The starting design is a 63-residue helical minibinder modelled against a PAS domain-containing protein from Rhodospirillales.

Target sequence: MSGFDADAFAAQIRHPVLRRMFAYWRDKAGARNMPTRADLDPIDFPYALGYVMLVEVERAPLRFRFRLYGSALVKYFADGDYTGKYADQLLPPDYAPFVVAAYTTAVEGGVPRHAQREMVIDRQILNYDVLTLPLAHVRNPDEIAMLLVVMIPAPSMPVL

Starting sequence: MEISEVLLMEILNVAGNPDDFEKDYIKFATDDGDDDDDEYEYYKKKIKKLIDKLKELEKKLKQ

A model of the two together, with the target as the first chain:
Amino acid sequence: MSGFDADAFAAQIRHPVLRRMFAYWRDKAGARNMPTRADLDPIDFPYALGYVMLVEVERAPLRFRFRLYGSALVKYFADGDYTGKYADQLLPPDYAPFVVAAYTTAVEGGVPRHAQREMVIDRQILNYDVLTLPLAHVRNPDEIAMLLVVMIPAPSMPVL
Amino acid sequence: MEISEVLLMEILNVAGNPDDFEKDYIKFATDDGDDDDDEYEYYKKKIKKLIDKLKELEKKLKQ
Repeated sequence: MSGFDADAFAAQIRHPVLRRMFAYWRDKAGARNMPTRADLDPIDFPYALGYVMLVEVERAPLRFRFRLYGSALVKYFADGDYTGKYADQLLPPDYAPFVVAAYTTAVEGGVPRHAQREMVIDRQILNYDVLTLPLAHVRNPDEIAMLLVVMIPAPSMPVL
Repeated sequence: MEISEVLLMEILNVAGNPDDFEKDYIKFATDDGDDDDDEYEYYKKKIKKLIDKLKELEKKLKQ
């Protein structure tokens, strides 16, 4: 596991929900590089489950399918439930390539990723924190089968 | 599993209602391309006590 420093990575995560999720993922991995989906029980992270996207990695060609698009995210963005749909089908069309590139980078890098993003949507600035955690194939422990993506939108500033 | 009111409130703050939490839970836990009714029923039973307590708390808050 050259180059990845889990303690340094954890220290960069400011959002307490994402810190808890990373610690949980790390605990379930144990001595392995990453856990499988089956190693995780959502009863252990009920405080985050609605913000979870479980992304299946399809290969030849590389595509990303939402196996779960969390109910809190569905409500927050009001643009539909993408469960069963692909990242390249996200709207608006300019957004889809950004997401596809982010998931591709996570699969090729093979390590956890954390990002704080700022987007302009409908003349408002939307801030969010996103944690992307690889999950191993059950039979091939070096192959990433899924991405556990936890996305926390920042609350809007009230207008006085 | 010990079920506190703090935990229940945390769940409702995220999911908004018990049915959405149950749906997300089961969808995460089961194979999405597999409609094995035994697996679905196993997980539904596993969280039944939590869902019942969430519904009880939701009803109390509606008063």

The binder's first helix lies along a target loop, with L7, I11 and V14 against target P46, Y47 and Y51, and E10 paired with target R20. Its second helix brings D20 and D24 to target K75 and S71, and sets F28 among hydrophobic loop and strand residues. The third helix reaches target I43 through L50. All structures and binding effects described here come from computation, not from laboratory measurement. Each variant carries binder mutations made on the incumbent, the best design up to that point, and is compared with it.

The first variant is A15D+F28L. The backbone of A15 hydrogen-bonds to target K75, while F28 nestles among target residues including P42, F45, L54 and L68. Next to the incumbent, this variant is predicted to bind far worse. It finds no reliable placement, so its contacts cannot be read. Leucine may underfill the space the ring occupied, although a new charge at position 15 could also be costly.

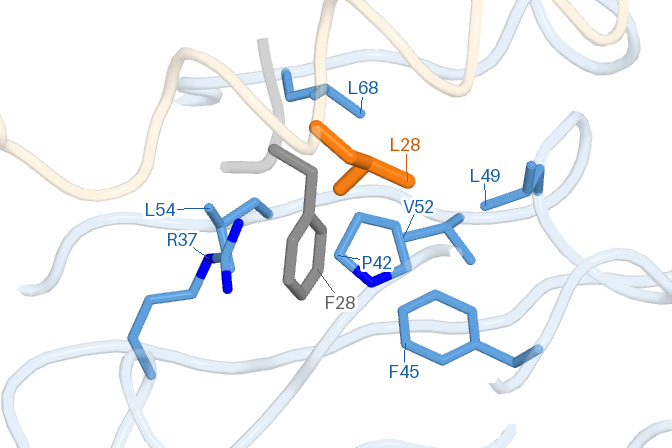
F28L beside target P42, F45, L54 and L68, with the old side chain gray, the new one orange and target residues blue. In every panel, a dashed line is a polar contact in that particular model; only those that persist from model to model count as bonds in the text.

A15H+K27L changes the same alanine and a lysine resting on target L68. The variant's predicted engagement with the target intensifies, and it becomes the incumbent. H15 keeps the backbone bond to target K75, lies against target L49 and G50, and hydrogen-bonds to the G50 backbone. L27 stays on target L68. Histidine plausibly helps by offering both a flat surface and a polar group where alanine offered little, though the two mutations are not separated.

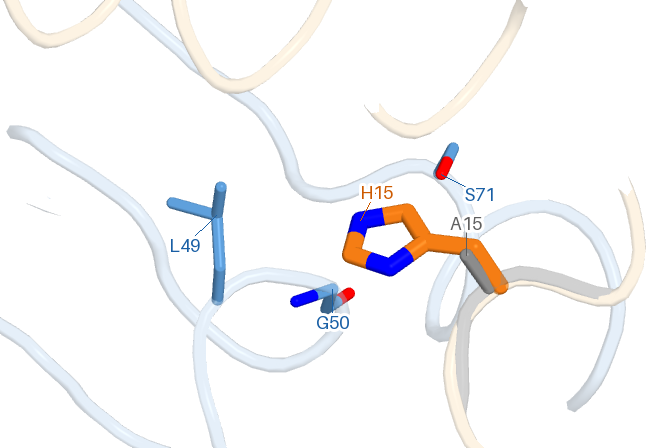
A15H near target L49, G50 and S71.

F21Y+A29T alters a ring lying on target L49 and an alanine whose backbone bonds to target R37. Set against the incumbent, the pair is predicted to underperform by a wide margin. The model cannot place it with confidence. Both mutations add a hydroxyl near nonpolar surface, which may be hard to accommodate without a hydrogen-bond partner.

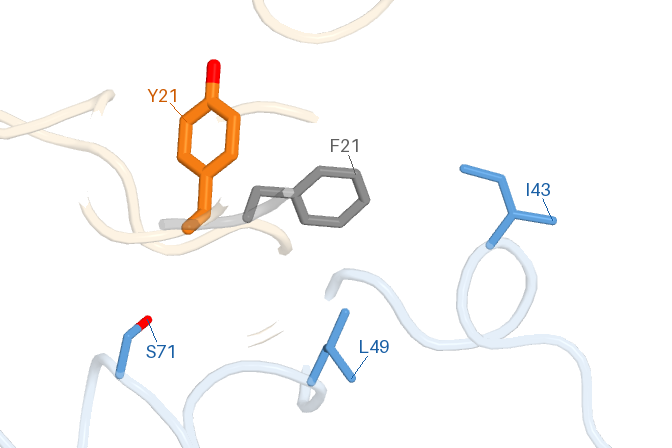
F21Y near target I43, L49 and S71, with the variant laid onto the earlier design's pose.

In E10Y+K46L, the outgoing glutamate pairs with target R20 and touches target Y47, and the outgoing lysine pairs with target D41. With these mutations, predicted binding suffers. Y10 retains the Y47 contact, but L46 has no lasting partner. Losing both salt bridges without gaining new contacts is a plausible cause.

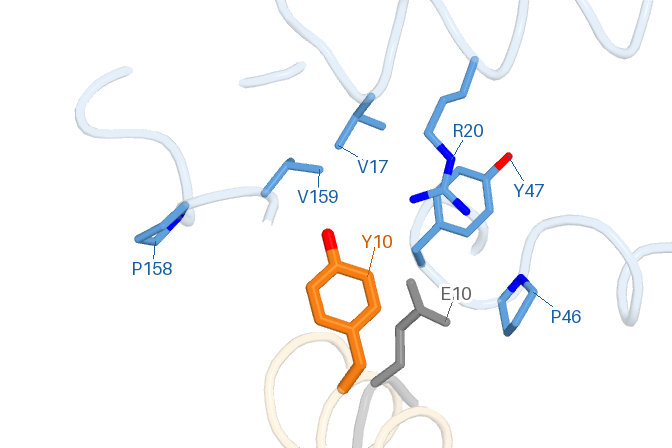
E10Y among target R20, P46 and Y47.

I11M+H15N replaces an isoleucine on target P46 and the histidine beside target L49 and G50. On this prediction, the mutations would make binding weaker. M11 still meets target P46. N15 hydrogen-bonds to target G50, S71 and K75 but lacks the ring's close fit against L49 and G50. That loss may matter, or flexible methionine may serve less well than isoleucine.

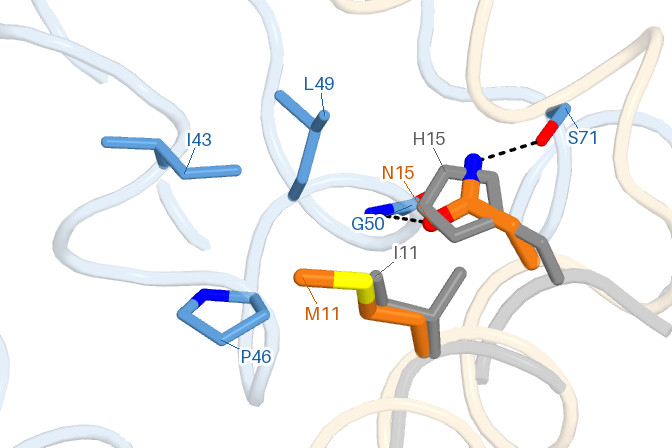
H15N and I11M near target P46, L49, G50 and S71.

E10L+A29V changes the glutamate paired with target R20 and the alanine bonded to target R37. This variant is expected to show binding on par with the incumbent, which is retained. L10 only grazes target Y47, while V29 keeps the backbone bond and reaches target P42. Either the R20 salt bridge is worth little, or the added nonpolar contact offsets its loss.

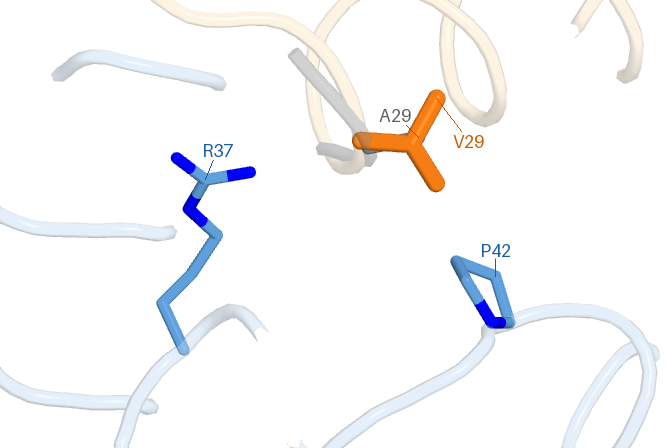
A29V beside target R37 and P42.

Y25R+D31Y removes a tyrosine lying over target P42 and I43 and an aspartate that forms a salt bridge with target R37 and a backbone bond with target R67. Compared with the incumbent, the variant binds far worse in the model. No dependable pose emerges. Putting a charge on a nonpolar patch and withdrawing an acid from between arginines could each be responsible.

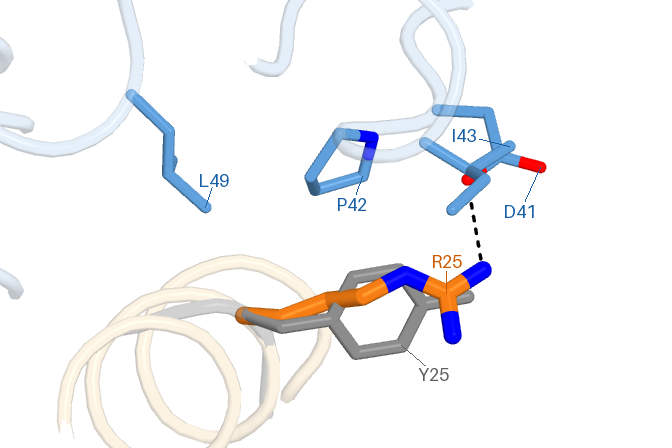
Y25R near target D41, P42 and I43.

L7M+A29M introduces methionine for a leucine on target P46 and for the alanine bonded to target R37. Computed engagement with the target strengthens, making this the new incumbent. M7 holds the P46 contact, and M29 keeps its backbone bond while extending onto target P42. Elsewhere, V14 gains target G50 and D31 gains a salt bridge with target R67. Covering the proline may help, but valine also reached it without a net gain, so that contact is probably not the whole explanation.

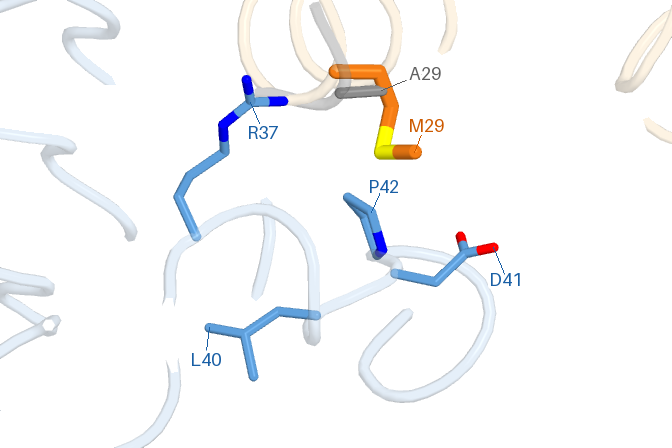
A29M beside target R37, L40, D41 and P42.

D32S+I47L alters an aspartate that pairs with target R65 and touches R67 but sits near the like charge of target E56, along with an isoleucine that skims target I43. In predicted standing, the variant matches the incumbent and is not adopted. Neither new residue keeps a steady contact. M7 and Y25 pick up target I43 and D41 respectively, while M29 loses its bond to target R37. Attraction and repulsion at D32 may roughly cancel.

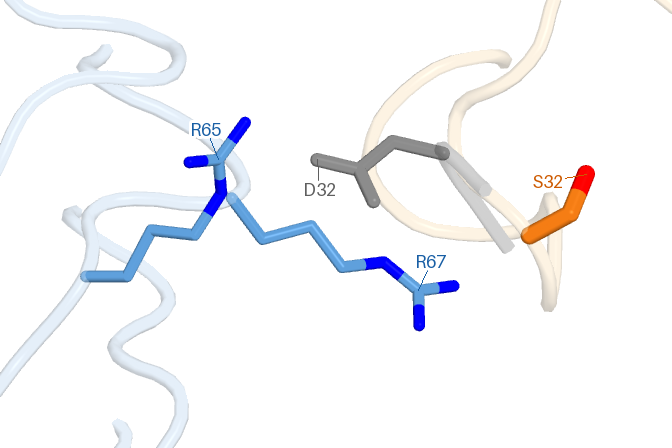
D32S near target R65 and R67.

L27D+K46H changes the leucine on target L68 and a lysine that now only brushes target D41. Modelled binding is essentially unaffected, and the incumbent stays. D27 still lies against target L68, and H46 makes no stable contact. F28 gains a backbone bond to target R67 as D31 loses its salt bridge with target R37. Since lysine, leucine and aspartate all reach L68, position 27 seems to have no strict need for a hydrophobic side chain.

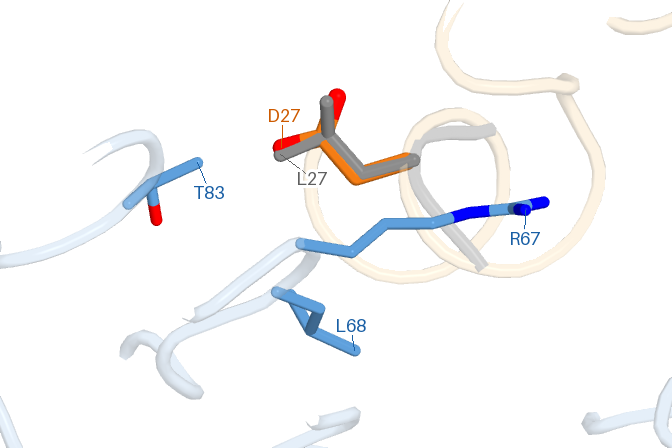
L27D near target R67, L68 and T83.

V14L+L27W enlarges a valine set against target Y47, G50 and Y51, and the leucine on target L68. The prediction is that these mutations would weaken binding. L14 additionally reaches target A48 and A72, but W27 leaves target L68 for T83, and Y25 loses target I43. The extra bulk may shift the helices, showing that a residue can touch more of the target without the design benefiting.

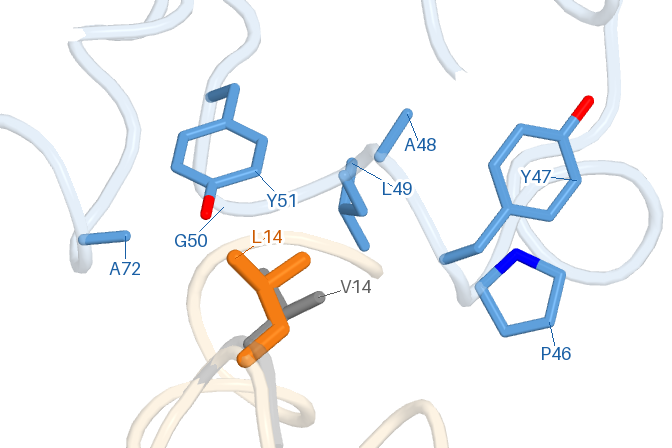
V14L among target Y47, A48, G50, Y51 and A72.

F28Q+T30W replaces the phenylalanine in the hydrophobic pocket and a threonine whose backbone bonds to target R67. The variant is predicted to show much weaker binding than the incumbent. Both positions keep their backbone bonds, but Q28 rests only on target P42, abandoning F45, L54, L68 and the rest of the pocket. A polar amide is probably a poor substitute for the ring, although W30 may share the blame.

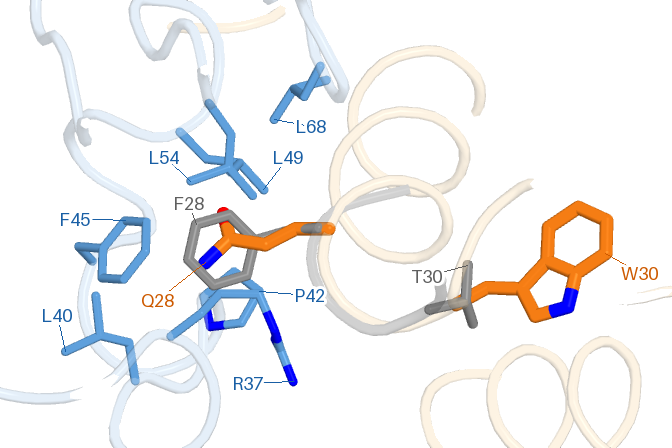
F28Q and T30W near target R37, P42, F45, L54 and L68.

E10F+T30W changes that threonine together with the glutamate paired with target R20. Next to the incumbent, the variant is computed to bind far worse. F10 has no persistent contact, and W30 scarcely meets target R67. M7 slides from target P46 to Y47, V14 loses target Y47, and M29 loses its bond to target R37. Because E10L gave up the salt bridge without a net penalty, poorly accommodated bulk at either position is the likelier cause.

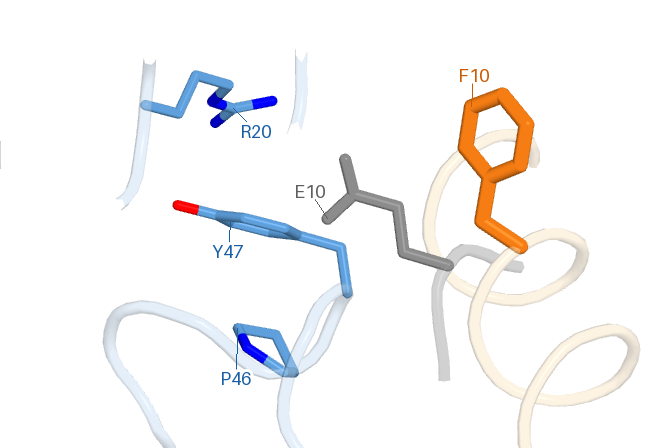
E10F near target R20, P46 and Y47.

H15N+D32N puts asparagine in place of the histidine at target L49, G50 and K75, and of the aspartate between target E56 and R65. Engagement with the target likely remains steady in the model, so the incumbent stands. N15 bonds only to target S71, N32 just brushes target R67, and M7 gains target I43. The histidine thus appears replaceable here, which casts some suspicion on I11M in the earlier pairing, unless D32N is compensating.

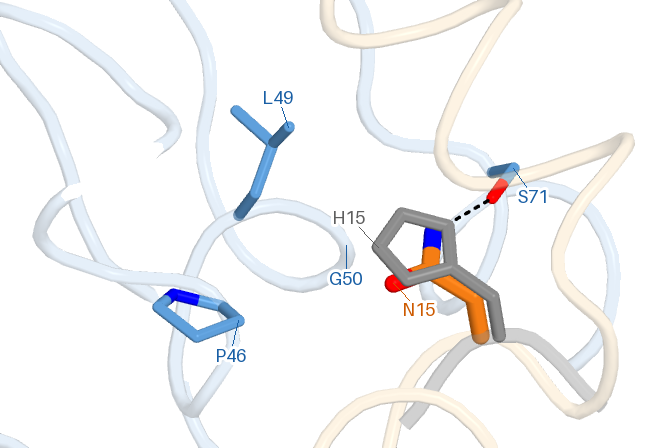
H15N near target P46, L49, G50 and S71.

I11Y+Y25R changes the isoleucine on target P46 and the tyrosine over target P42 and I43. The pair falls far short of the incumbent in predicted binding. Its position on the target is unresolved. Both variants containing Y25R behave this way, suggesting that arginine cannot stand in for the ring, though neither tests it alone.

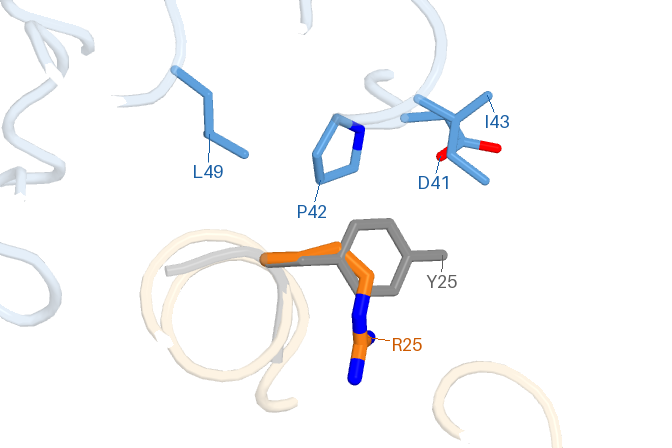
Y25R beside target P42, I43 and L49.

N17D+L54A alters a loop asparagine at the fringe of target K75 and a third-helix leucine with no regular target contact. Here predicted binding improves, and the variant becomes the incumbent. D17 remains marginal to target K75, and A54 stays off the interface. F21 gains target P46, while M7 and I11 lose it and V14 loses target G50. The contacts do not explain the gain, though an acid near the lysine might supply longer-range attraction.

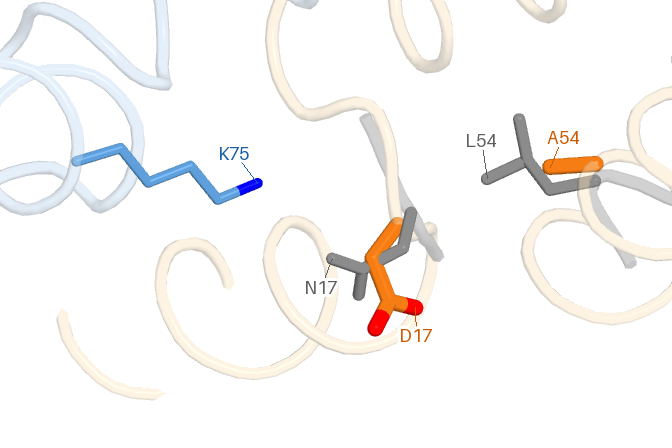
N17D and L54A, with target K75.

V14A+D32T shrinks the valine against target Y47 and Y51 and replaces the aspartate paired with target R65. On this prediction, binding would be much weaker. A14 makes only glancing contact with target P46, and T32 has no steady partner. M7 and I11 return to target P46, but H15 loses target L49 and K75. As serine and asparagine were tolerated at position 32, the smaller side chain at 14 is the more probable cause.

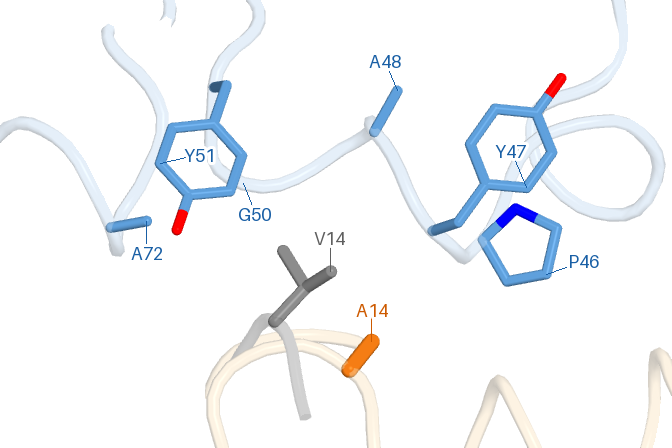
V14A among target P46, Y47 and Y51.

D20P+K23L removes an aspartate that touches target S71 and pairs with K75, and a lysine that pairs with target D81. The variant is expected to bind far more weakly than the incumbent. Both salt bridges disappear, and P20 hardly reaches target S71. V14 also loses target Y47 and Y51, and H15 loses target L49. The charge pairs may hold the helices in register, and proline could additionally distort the backbone.

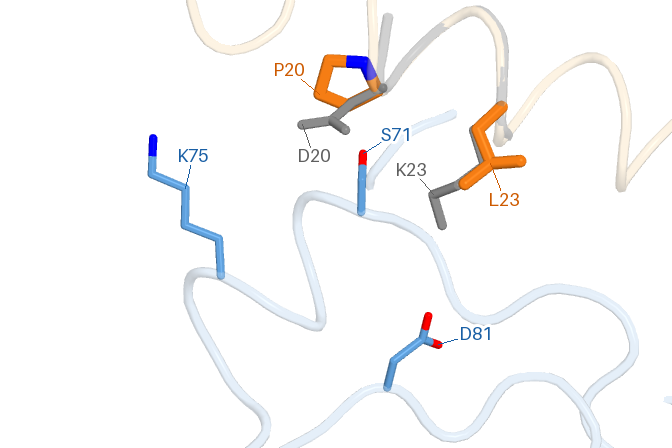
D20P and K23L near target S71, K75 and D81.

V14I+F21V changes the valine at target Y47 and Y51 and the phenylalanine on target P46 and L49. Relative to the incumbent, its modelled binding is far worse. I14 meets target P46 instead of the tyrosines, and V21 is nearly out of reach of target L49. The binder appears to shift, with K46 and L50 replacing M1 on target I43. Losing the ring probably removes support, though the larger residue at 14 may contribute.

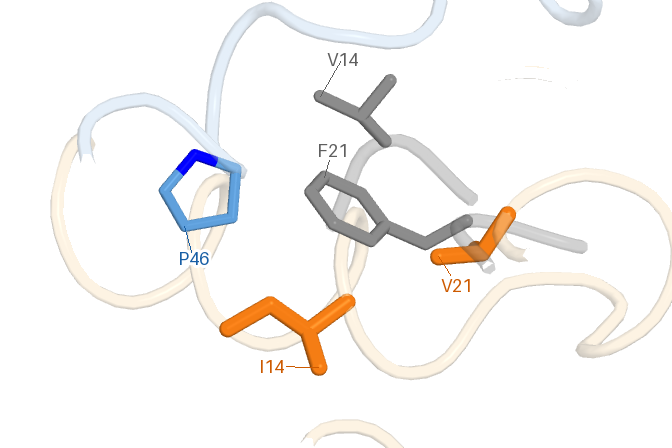
V14I and F21V near target P46, with the old binder laid onto the new pose.

The best design overall is therefore A15H+K27L+L7M+A29M+N17D+L54A. It is predicted to bind far better than the starting design, with a confidently modelled interface.

Final sequence: MEISEVMLMEILNVHGDPDDFEKDYILFMTDDGDDDDDEYEYYKKKIKKLIDKAKELEKKLKQ

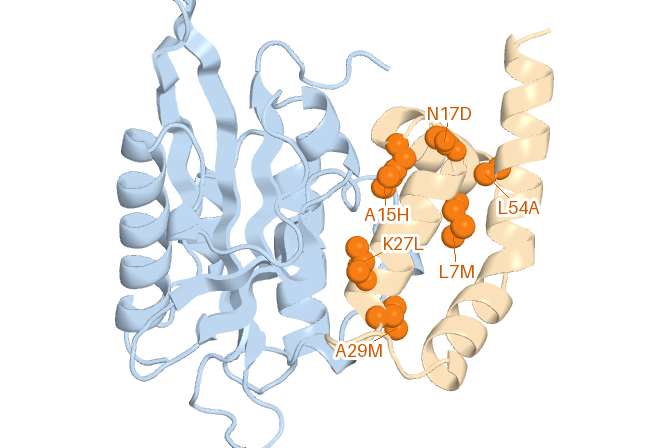
The whole final complex, with the target pale blue, the binder pale orange and side chains that differ from the start as orange spheres.

Because mutations were always paired, preferences at single positions remain inferences. The predictions favor an aromatic core on the binder's second helix: F28 in the pocket formed by target L40, P42, F45, L54 and L68, F21 on target P46 and L49, and Y25 over target P42 and I43. On the first helix they favor a compact valine at 14 against target Y47 and Y51, since variants with smaller and larger residues all lose ground. Histidine suits position 15 beside target L49 and G50, though asparagine can be tolerated, and methionine at 29 covers target P42.

Around this core, the predictions favor keeping complementary charges: D20 for target K75, K23 for target D81, and D31 for target R37 and R67. D24, never varied, hydrogen-bonds to target S71. Binder positions 27, 32 and 46 appear more forgiving, and the salt bridge from E10 seems dispensable. The predictions weigh against changes that shrink the core rings or make them more polar, put proline at 20, or add large aromatics at 10, 11, 27, 30 or 31.